The target is an integron gene cassette protein from Xanthomonadaceae: MAMEKLSAYEQRAIEAIAASDPQRDVILAQLATGKCASRDYTGVGLYTNLAVDPSAALLDEARWKIEDMPKGHAEHPELPDGAGLILWVKDGYISCLESYTYEGSWPQDESLFRLAT

The starting binder is an antibody Fv: VH: EVQLVESGGGLVQPGGSLKLSCAASGFDFSDYEINWVRQAPGKGLEWVARIESPAFDYDTYYADSVKDRFTISRDDSKNTAYLQMNNLKTEDTAVYYCARQPDFVGPGFEYWGQGTLVTVSS VL: QTVVTQEPSLTVSPGGTVTLTCGSSTGAVTGKYWPNWVQQKPGQAPRGLIGSTDYRLSGTPARFSGSLLGGKAALTLSGVQPEDEAEYYCLLDNNTYVVFGGGTKLTVL

Folding the sequences together gives this model.
């Protein structure tokens, strides 16, 4: 299994999602062990599949109602409406960061994303 | 509290060898990369070497100016990184700092040690 | 053989605004290089100010901001304080190698 580093964008995106979530400290503890298993660019988005240390503390998925899934937003100079962020959780672990544009193509320069914290 | 403490500096003749240590505390050392950065007296900062975390197989990278003479290593059981310096030259005279980074791309050099002085002089 | 270029020195009055720049010999500075900024005061170890182009690291005052400007990385200080007198280094990190600029000596007069 060849794991890759998260980019600064991916790291900061998950931190931003965690900042507004009631389970912030658990998300951040898992993220500290997080690696990229794969990336899937869709033309209008990016799926970053995550692997975390299985010994990390588990998220309690029952604490989120369906509409309360950990989400975020990112701004980019090429995206007038920005990008939406969803942090998917599976079996108590963060499993995928989904990023998608509301309008336009996924930008090539991810370093220009700005994340609220 | 995050701390990095360099040691092992001193006076050595050209052609000699020296081994520096960077003792870390206050964080989970195995989650971090370690860099060595040096500063010659009155000069700017120069990156020397990087060693990645165990998650990335301890991969190492070196500045061209030190490649094949310096070896970076780490012992995670001792929370310590090392810089083995061989065939030292007078231009290697500098304060040597260690700095940690999280193991994602582009996080910045937030935490530095206070440095250890290496003087290479005949 | 990447060379990173910074202004050798700049002067600013207290309360003023100054922008330091960081250029690369290999072309425009883009996000692939994840520019960072480091401050060093006389007789002290360096400390990180900005990572990932514009991210303020722990303890960095809000008057410091990072950006990309005209194909260079930029560090803008707004409302400069006397304690900001220091040497400022940029660096480019491509995940393999790190290249520091020559540093900018900021004088606050």
């Amino acid at each position: 299994m060849a794991m890759e580093k998260l980019s600064a964008y991916e790291q900061r995106a998950i931190e931003a999602i965690a900042a507004s979530d009631p389970q912030r400290d658990v998300i951040l503890a898992q993220l500290a062990t997080g690696k990229c298993a794969s990336r899937d660019y869709t033309g209008v988005g990016l799926y970053t599949n995550l692997a975390v240390d299985p010994s990390a503390a588990l998220l309690d998925e029952a604490r989120w109602k369906i509409e309360d899934m950990p989400k975020g937003h990112a701004e980019h100079p090429e995206l007038p409406d920005g990008a939406g962020l969803i942090l998917w959780v599976k079996d108590g672990y963060i499993s995928c960061l989904e990023s998608y544009t509301y309008e336009g193509s996924w930008p090539q320069d991810e370093s220009l994303f700005r994340l609220a914290t | 509290e995050v701390q990095l403490v360099e040691s092992g500096g001193g006076l050595v003749q050209p052609g000699g060898s020296l081994k520096l240590s960077c003792a870390a505390s206050g964080f989970d050392f195995s989650d971090y990369e370690i860099n060595w950065v040096r500063q010659a007296p009155g000069k700017g900062l120069e990156w020397v070497a990087r060693i990645e975390s165990p998650a990335f197989d301890y991969d190492t990278y070196y500045a061209d100016s030190v490649k094949d003479r310096f070896t970076i290593s780490r012992d995670d059981s001792k929370n310590t990184a090392y810089l083995q310096m061989n065939n030292l030259k007078t231009e290697d005279t500098a304060v040597y700092y260690c700095a940690r980074q999280p193991d994602f791309v582009g996080p910045g050099f937030e935490y530095w040690g206070q440095g250890t002085l290496v003087t290479v002089s005949s | 053989q990447t060379v990173v270029t910074q202004e050798p020195s700049l002067t600013v009055s207290p309360g003023g605004t100054v922008t330091l720049t960081c250029g690369s010999s290999t072309g425009a500075v883009t996000g692939k290089y994840w520019p960072n900024w480091v401050q060093q005061k006389p007789g002290q170890a360096p400390r990180g100010l900005i990572g990932s182009t514009d991210y303020r690291l722990s303890g960095t005052p809000a008057r410091f901001s990072g950006s990309l400007l005209g194909g260079k990385a930029a560090l803008t200080l707004s409302g400069v304080q006397p304690e900001d007198e220091a040497e400022y280094y940029c660096l480019l990190d491509n995940n393999t190698y790190v290249v520091f600029g020559g540093g900018t000596k900021l004088t606050v007069l």

Binder residues carry H: or L: for the heavy or light chain, and target residues have no prefix. Numbering runs sequentially along each chain. The site spans the target's M3 to S7 loop, the helix bearing A8, Q11 and R12, and patches around K35 and S111. All structures and outcomes here are model predictions, so experiments might show something different. Each trial alters the current lead, initially the starting design.

Q: What does H:V105T do in CDR-H3?

A: Predicted affinity falls sharply. The valine rests against K5, and its backbone hydrogen-bonds to those of L6 and A8. Threonine swaps a methyl for a hydroxyl, which may be costly to bury here, but the variant has no reliable pose to confirm this.

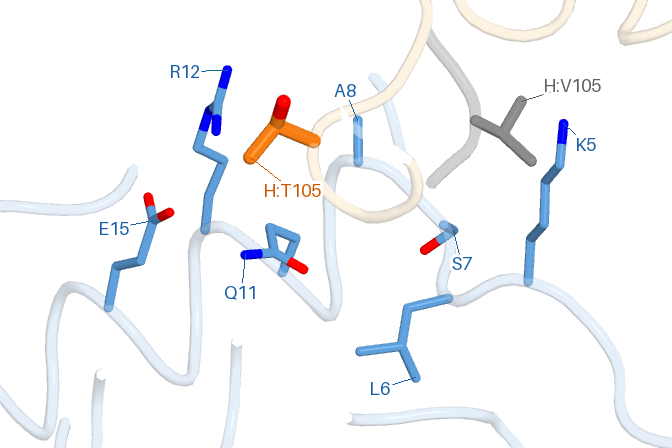
H:V105T is overlaid on the lead's pose near K5, L6 and A8, with the old side chain gray, the new one orange and target residues blue. Throughout, dashed lines are the polar contacts of just the one model drawn; a bond that most other predictions lack is treated as absent in the text.

Q: How does H:D103E/H:F104V fare in the same loop?

A: It underperforms badly in silico. H:D103 only grazes K5, whereas H:F104 lies against L6, A8, Q11 and R12. Losing that broad aromatic surface is a plausible cause, though the substitutions are not separated and the resulting pose is uncertain.

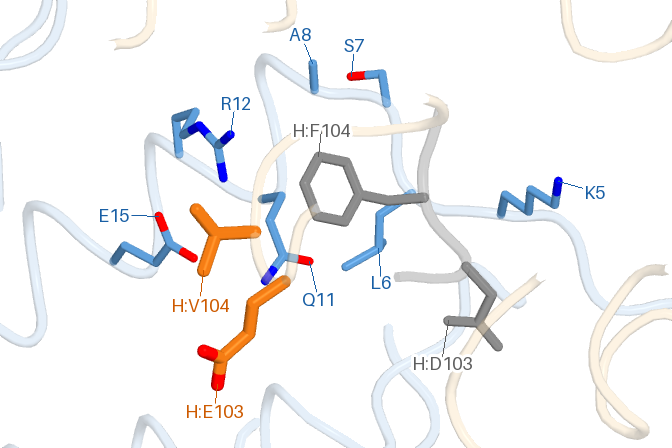
H:D103E/H:F104V is overlaid on the lead's pose near K5, L6, A8, Q11 and R12.

Q: What follows from H:P54K in CDR-H2?

A: The design is far less likely to bind, by the model. The proline has no steady target contact, and the variant cannot be placed with confidence, so contacts do not explain the result.

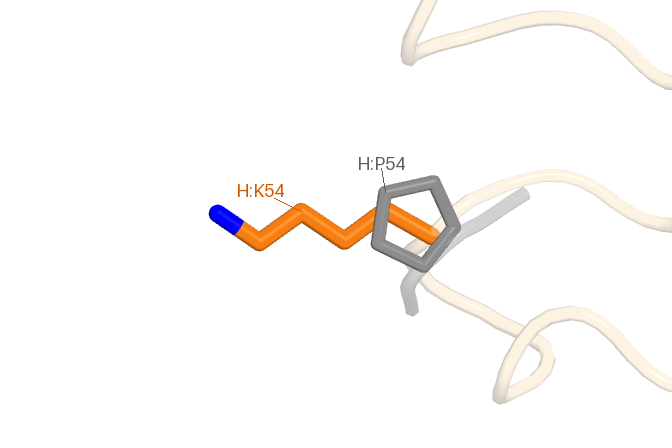
H:P54K is overlaid on the lead's pose, with no target residue close enough to draw.

Q: What about H:E33I in CDR-H1?

A: Predicted affinity stays about level, and the current lead is kept. The glutamate forms a salt bridge with K5, which isoleucine merely brushes. This bridge seems dispensable, perhaps because H:E52 also pairs with K5.

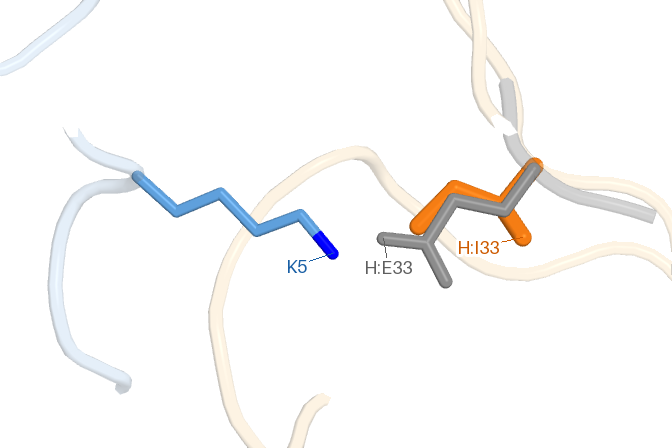
H:E33I is shown beside K5.

Q: How does H:F104P/L:N95G, spanning CDR-H3 and CDR-L3, compare?

A: It is expected to hurt greatly. Proline removes the ring lying against L6 and the helix, while glycine removes a side chain that touches and hydrogen-bonds to K5. No dependable pose emerges, and either loss, or altered loop geometry, could be responsible.

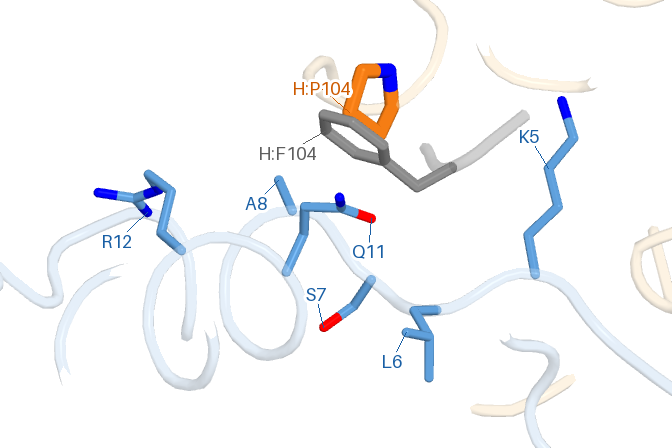
H:F104P is shown with L6, A8, Q11 and R12.

Q: What happens with H:F56N in CDR-H2?

A: Predicted affinity drops steeply. The phenylalanine sits against E4, K5 and K35, charged residues whose carbon stems can support a ring. A small polar asparagine probably cannot cover that surface, although its placement is unresolved.

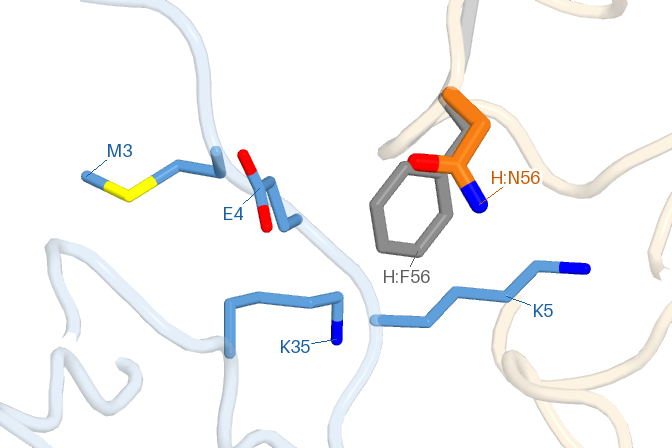
H:F56N is overlaid on the lead's pose near E4, K5 and K35.

Q: What does L:W34F do in CDR-L1?

A: The variant underperforms in silico. Tryptophan contacts S7, A8 and S111. Phenylalanine remains aromatic but yields no trustworthy pose, so a ring alone appears insufficient to preserve that fit.

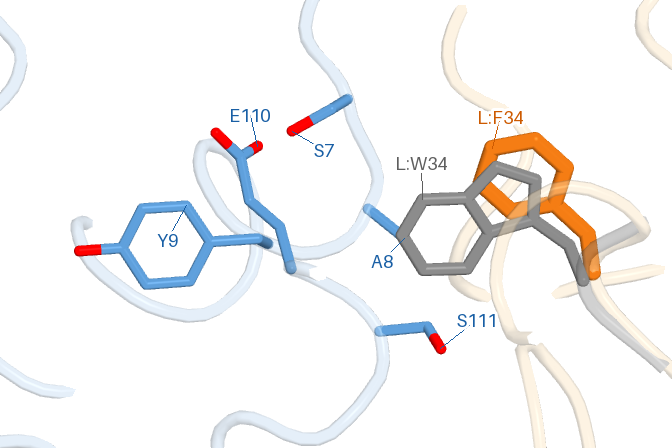
L:W34F is overlaid on the lead's pose near S7, A8 and S111.

Q: How does H:D31F fare in CDR-H1?

A: By the model, binding becomes much less likely. The aspartate only skims A32. A bulky hydrophobic ring may not suit this edge of the site, but without a settled pose that remains a guess.

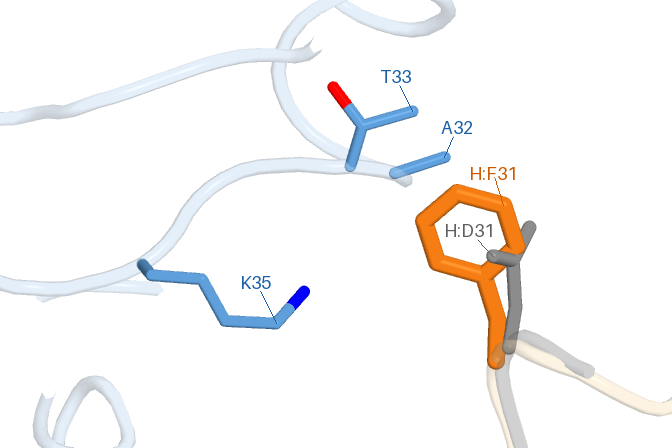
H:D31F is overlaid on the lead's pose near A32, T33 and K35.

Q: What follows from L:W34P in CDR-L1?

A: It outperforms the start in silico and becomes the current lead. Tryptophan's packing on S7, A8 and S111 gives way to a faint touch on A8. H:V105 also loses its K5 contact and its backbone bond to A8, and L:G31 loses its bond to D109. These losses do not explain the gain. Since phenylalanine fares worse here, proline's constraint on the loop is a likelier reason than simply shrinking the side chain.

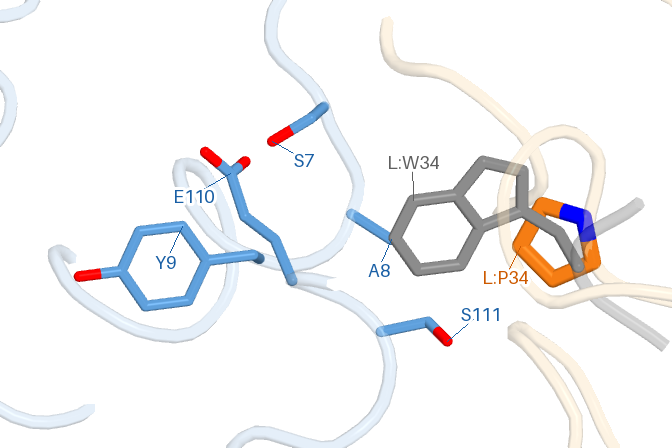
L:W34P is shown with S7, A8 and S111.

Q: What happens with H:E33D in CDR-H1?

A: Predicted affinity falls. The shorter acid keeps the K5 salt bridge, but H:F56 loses contact with K35. Meanwhile H:V105 regains its bond to A8, and L:P34 and L:T53 engage S111. Reaching K5 with aspartate may pull the interface into a less favorable arrangement, a demand that the uncharged isoleucine would not make.

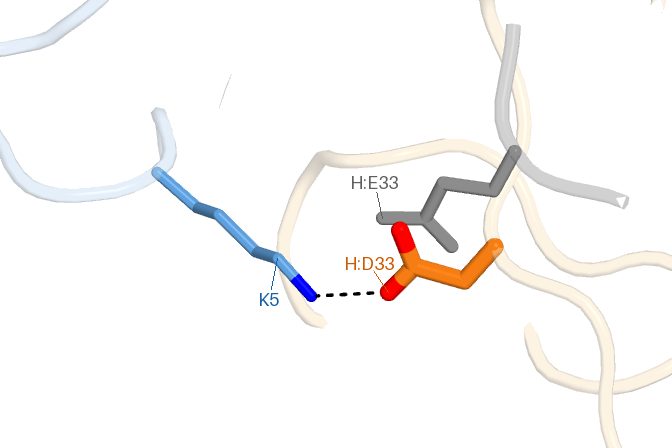
H:E33D is shown beside K5.

Q: What does H:V105T do in CDR-H3 of the current lead?

A: Predicted affinity rises, and the substitution is carried forward with L:W34P. Here valine leans on S7 and shares a backbone hydrogen bond with L6. Threonine keeps that bond and trades the packing for a side-chain hydrogen bond to the L6 backbone, while L:T53 gains one to S111. The same substitution is strongly disfavored in the starting design, so L:W34P seems to create a setting in which the hydroxyl can find a partner.

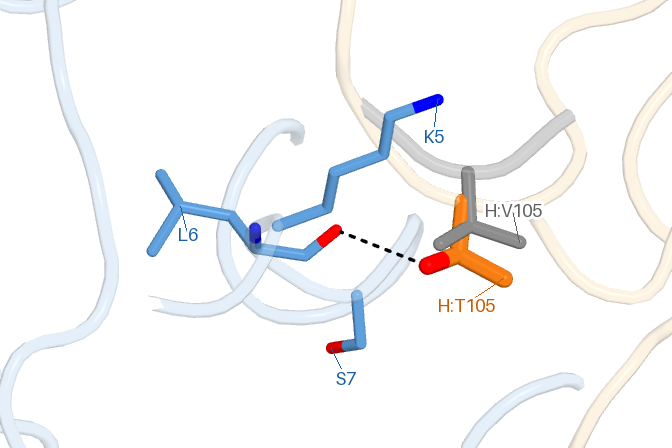
H:V105T is shown with K5, L6 and S7.

Q: How does H:P54K/L:T30G, in CDR-H2 and CDR-L1, compare?

A: The pair is expected to help, and both substitutions join the current lead. Neither old residue contacts the target steadily. Now the lysine lightly meets D53, the glycine brushes D109, and the L:G31 backbone again hydrogen-bonds to D109. Charge attraction or a more pliable CDR-L1 could contribute. Neither substitution can take the credit, especially as H:P54K alone fares so poorly in the starting design.

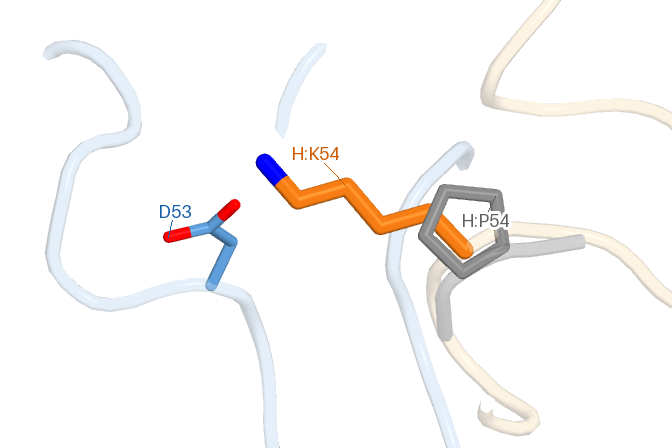
H:P54K is shown beside D53.

Q: What about H:P107S in CDR-H3?

A: The two designs roughly tie in silico, so the proline stays. Its contact with R12 is marginal, and serine makes no lasting contact, suggesting that little is at stake in this exchange.

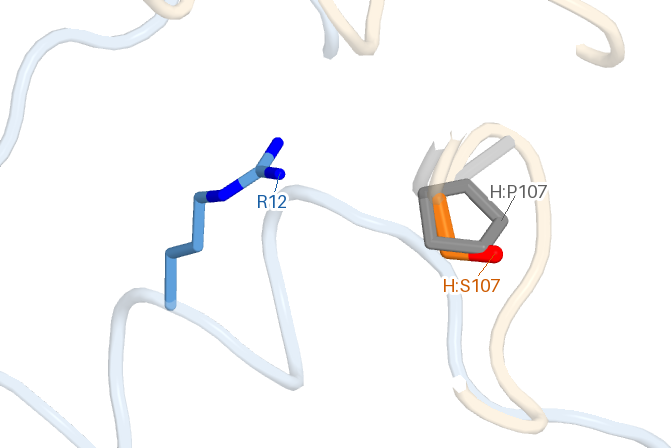
H:P107S is shown beside R12.

Q: How does L:K32H fare in CDR-L1?

A: The variant is less likely to bind, by the model. Lysine just reaches E4, while histidine has no stable partner. Being shorter and mostly neutral, histidine may give up an attraction that acts even without close contact.

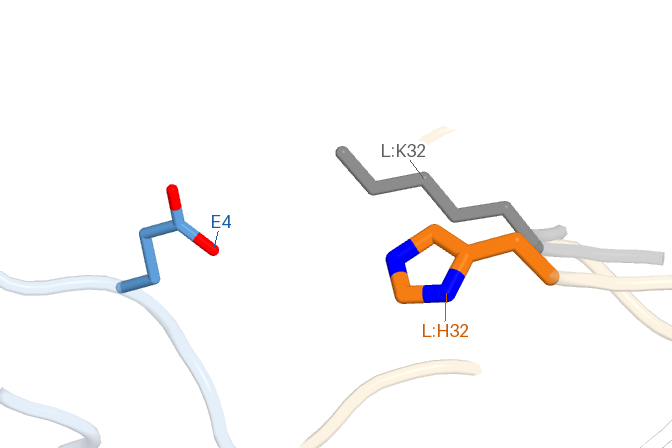
L:K32H is shown beside E4.

Q: What follows from H:T105W in CDR-H3?

A: Predicted affinity falls a long way. In this comparison both residues make backbone hydrogen bonds with L6 and A8. Tryptophan adds packing against K5 and S7, and H:D103 gains a salt bridge to K5. These contacts do not account for the decline, though fitting so large a ring could strain the loop.

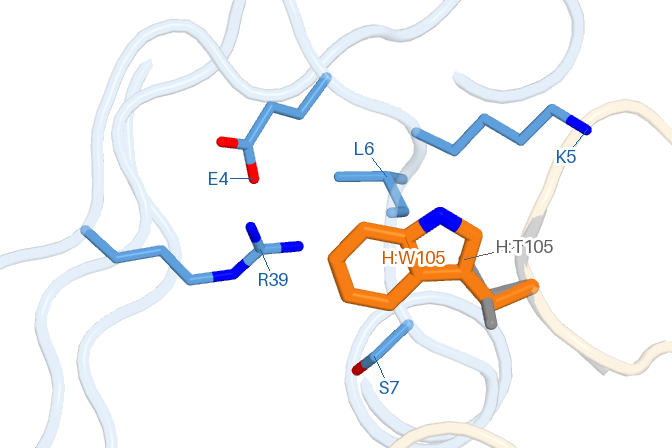
H:T105W is shown with K5, L6 and S7.

Q: What happens with L:G51Y/L:S52L, where the framework meets CDR-L2?

A: It underperforms by a wide margin in silico. Both original residues lightly touch R12, and the serine also grazes A8 and S111. Larger side chains may crowd this space, but the pose is unreliable and neither substitution is tested alone.

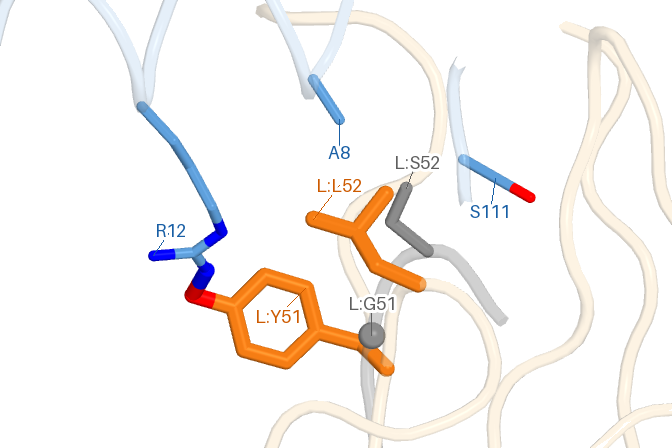
L:G51Y/L:S52L is shown with A8, R12 and S111.

Q: What does H:E52R do in CDR-H2?

A: It is expected to hurt severely. The glutamate's salt bridge with K5 is replaced by a positive charge close to that lysine, and the pose shifts. Repulsion is the likely cause, perhaps compounded by arginine's bulk.

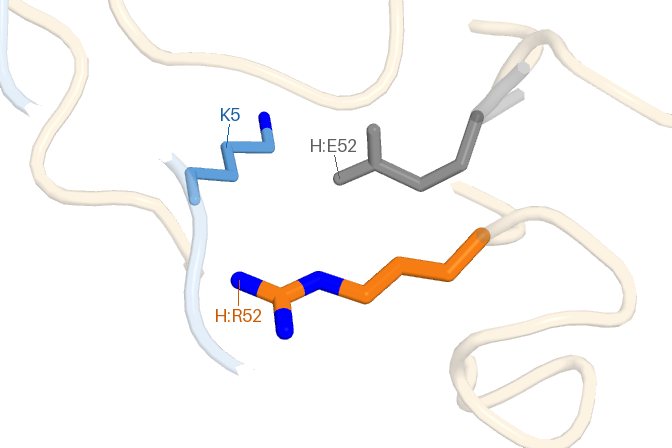
H:E52R is shown beside K5.

The best design overall carries H:P54K/H:V105T/L:T30G/L:W34P, has a confidently predicted interface and far outperforms the start in silico: VH: EVQLVESGGGLVQPGGSLKLSCAASGFDFSDYEINWVRQAPGKGLEWVARIESKAFDYDTYYADSVKDRFTISRDDSKNTAYLQMNNLKTEDTAVYYCARQPDFTGPGFEYWGQGTLVTVSS VL: QTVVTQEPSLTVSPGGTVTLTCGSSTGAVGGKYPPNWVQQKPGQAPRGLIGSTDYRLSGTPARFSGSLLGGKAALTLSGVQPEDEAEYYCLLDNNTYVVFGGGTKLTVL

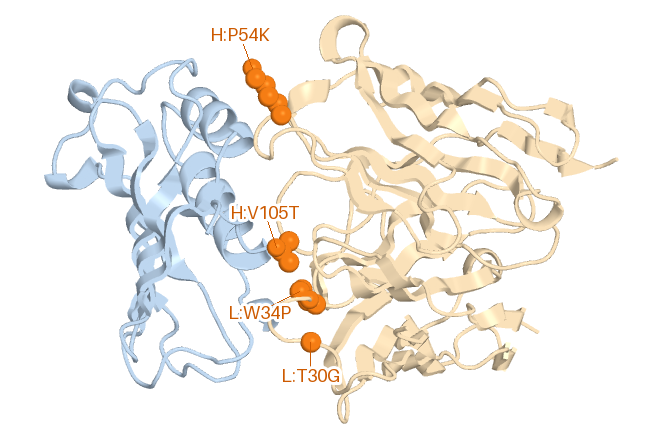
The final complex shows the target in pale blue and the binder in pale orange, with side chains that differ from the start as orange spheres.

The predictions favor a binder that surrounds K5 and pairs with the backbone next to it. Keep an acid at H:52 and avoid adding positive charge there, as H:R50 already lies near K5. At H:33, glutamate supplies another salt bridge, although isoleucine is tolerated in the starting design and aspartate is disfavored in a later one. Aromatic packing appears to matter at H:F56, against E4, K5 and K35, and probably at H:F104, against L6, A8 and Q11, though that position is only changed in pairs. H:105 bonds to the backbone of L6 and A8 and suits a compact side chain, with threonine preferred once L:P34 is present.

On the light chain, the model favors proline at L:34, which ends up against S111, and lysine at L:32 near E4. Hydrogen bonds from L:G31 to D109 and from L:T53 to S111 support the interface, along with L:Y55 against R12 and L:N95 against K5. H:K54 and L:G30 are supported only as a pair. The predictions argue against bulky side chains at H:31 and H:105, and against enlarging L:51 and L:52 together.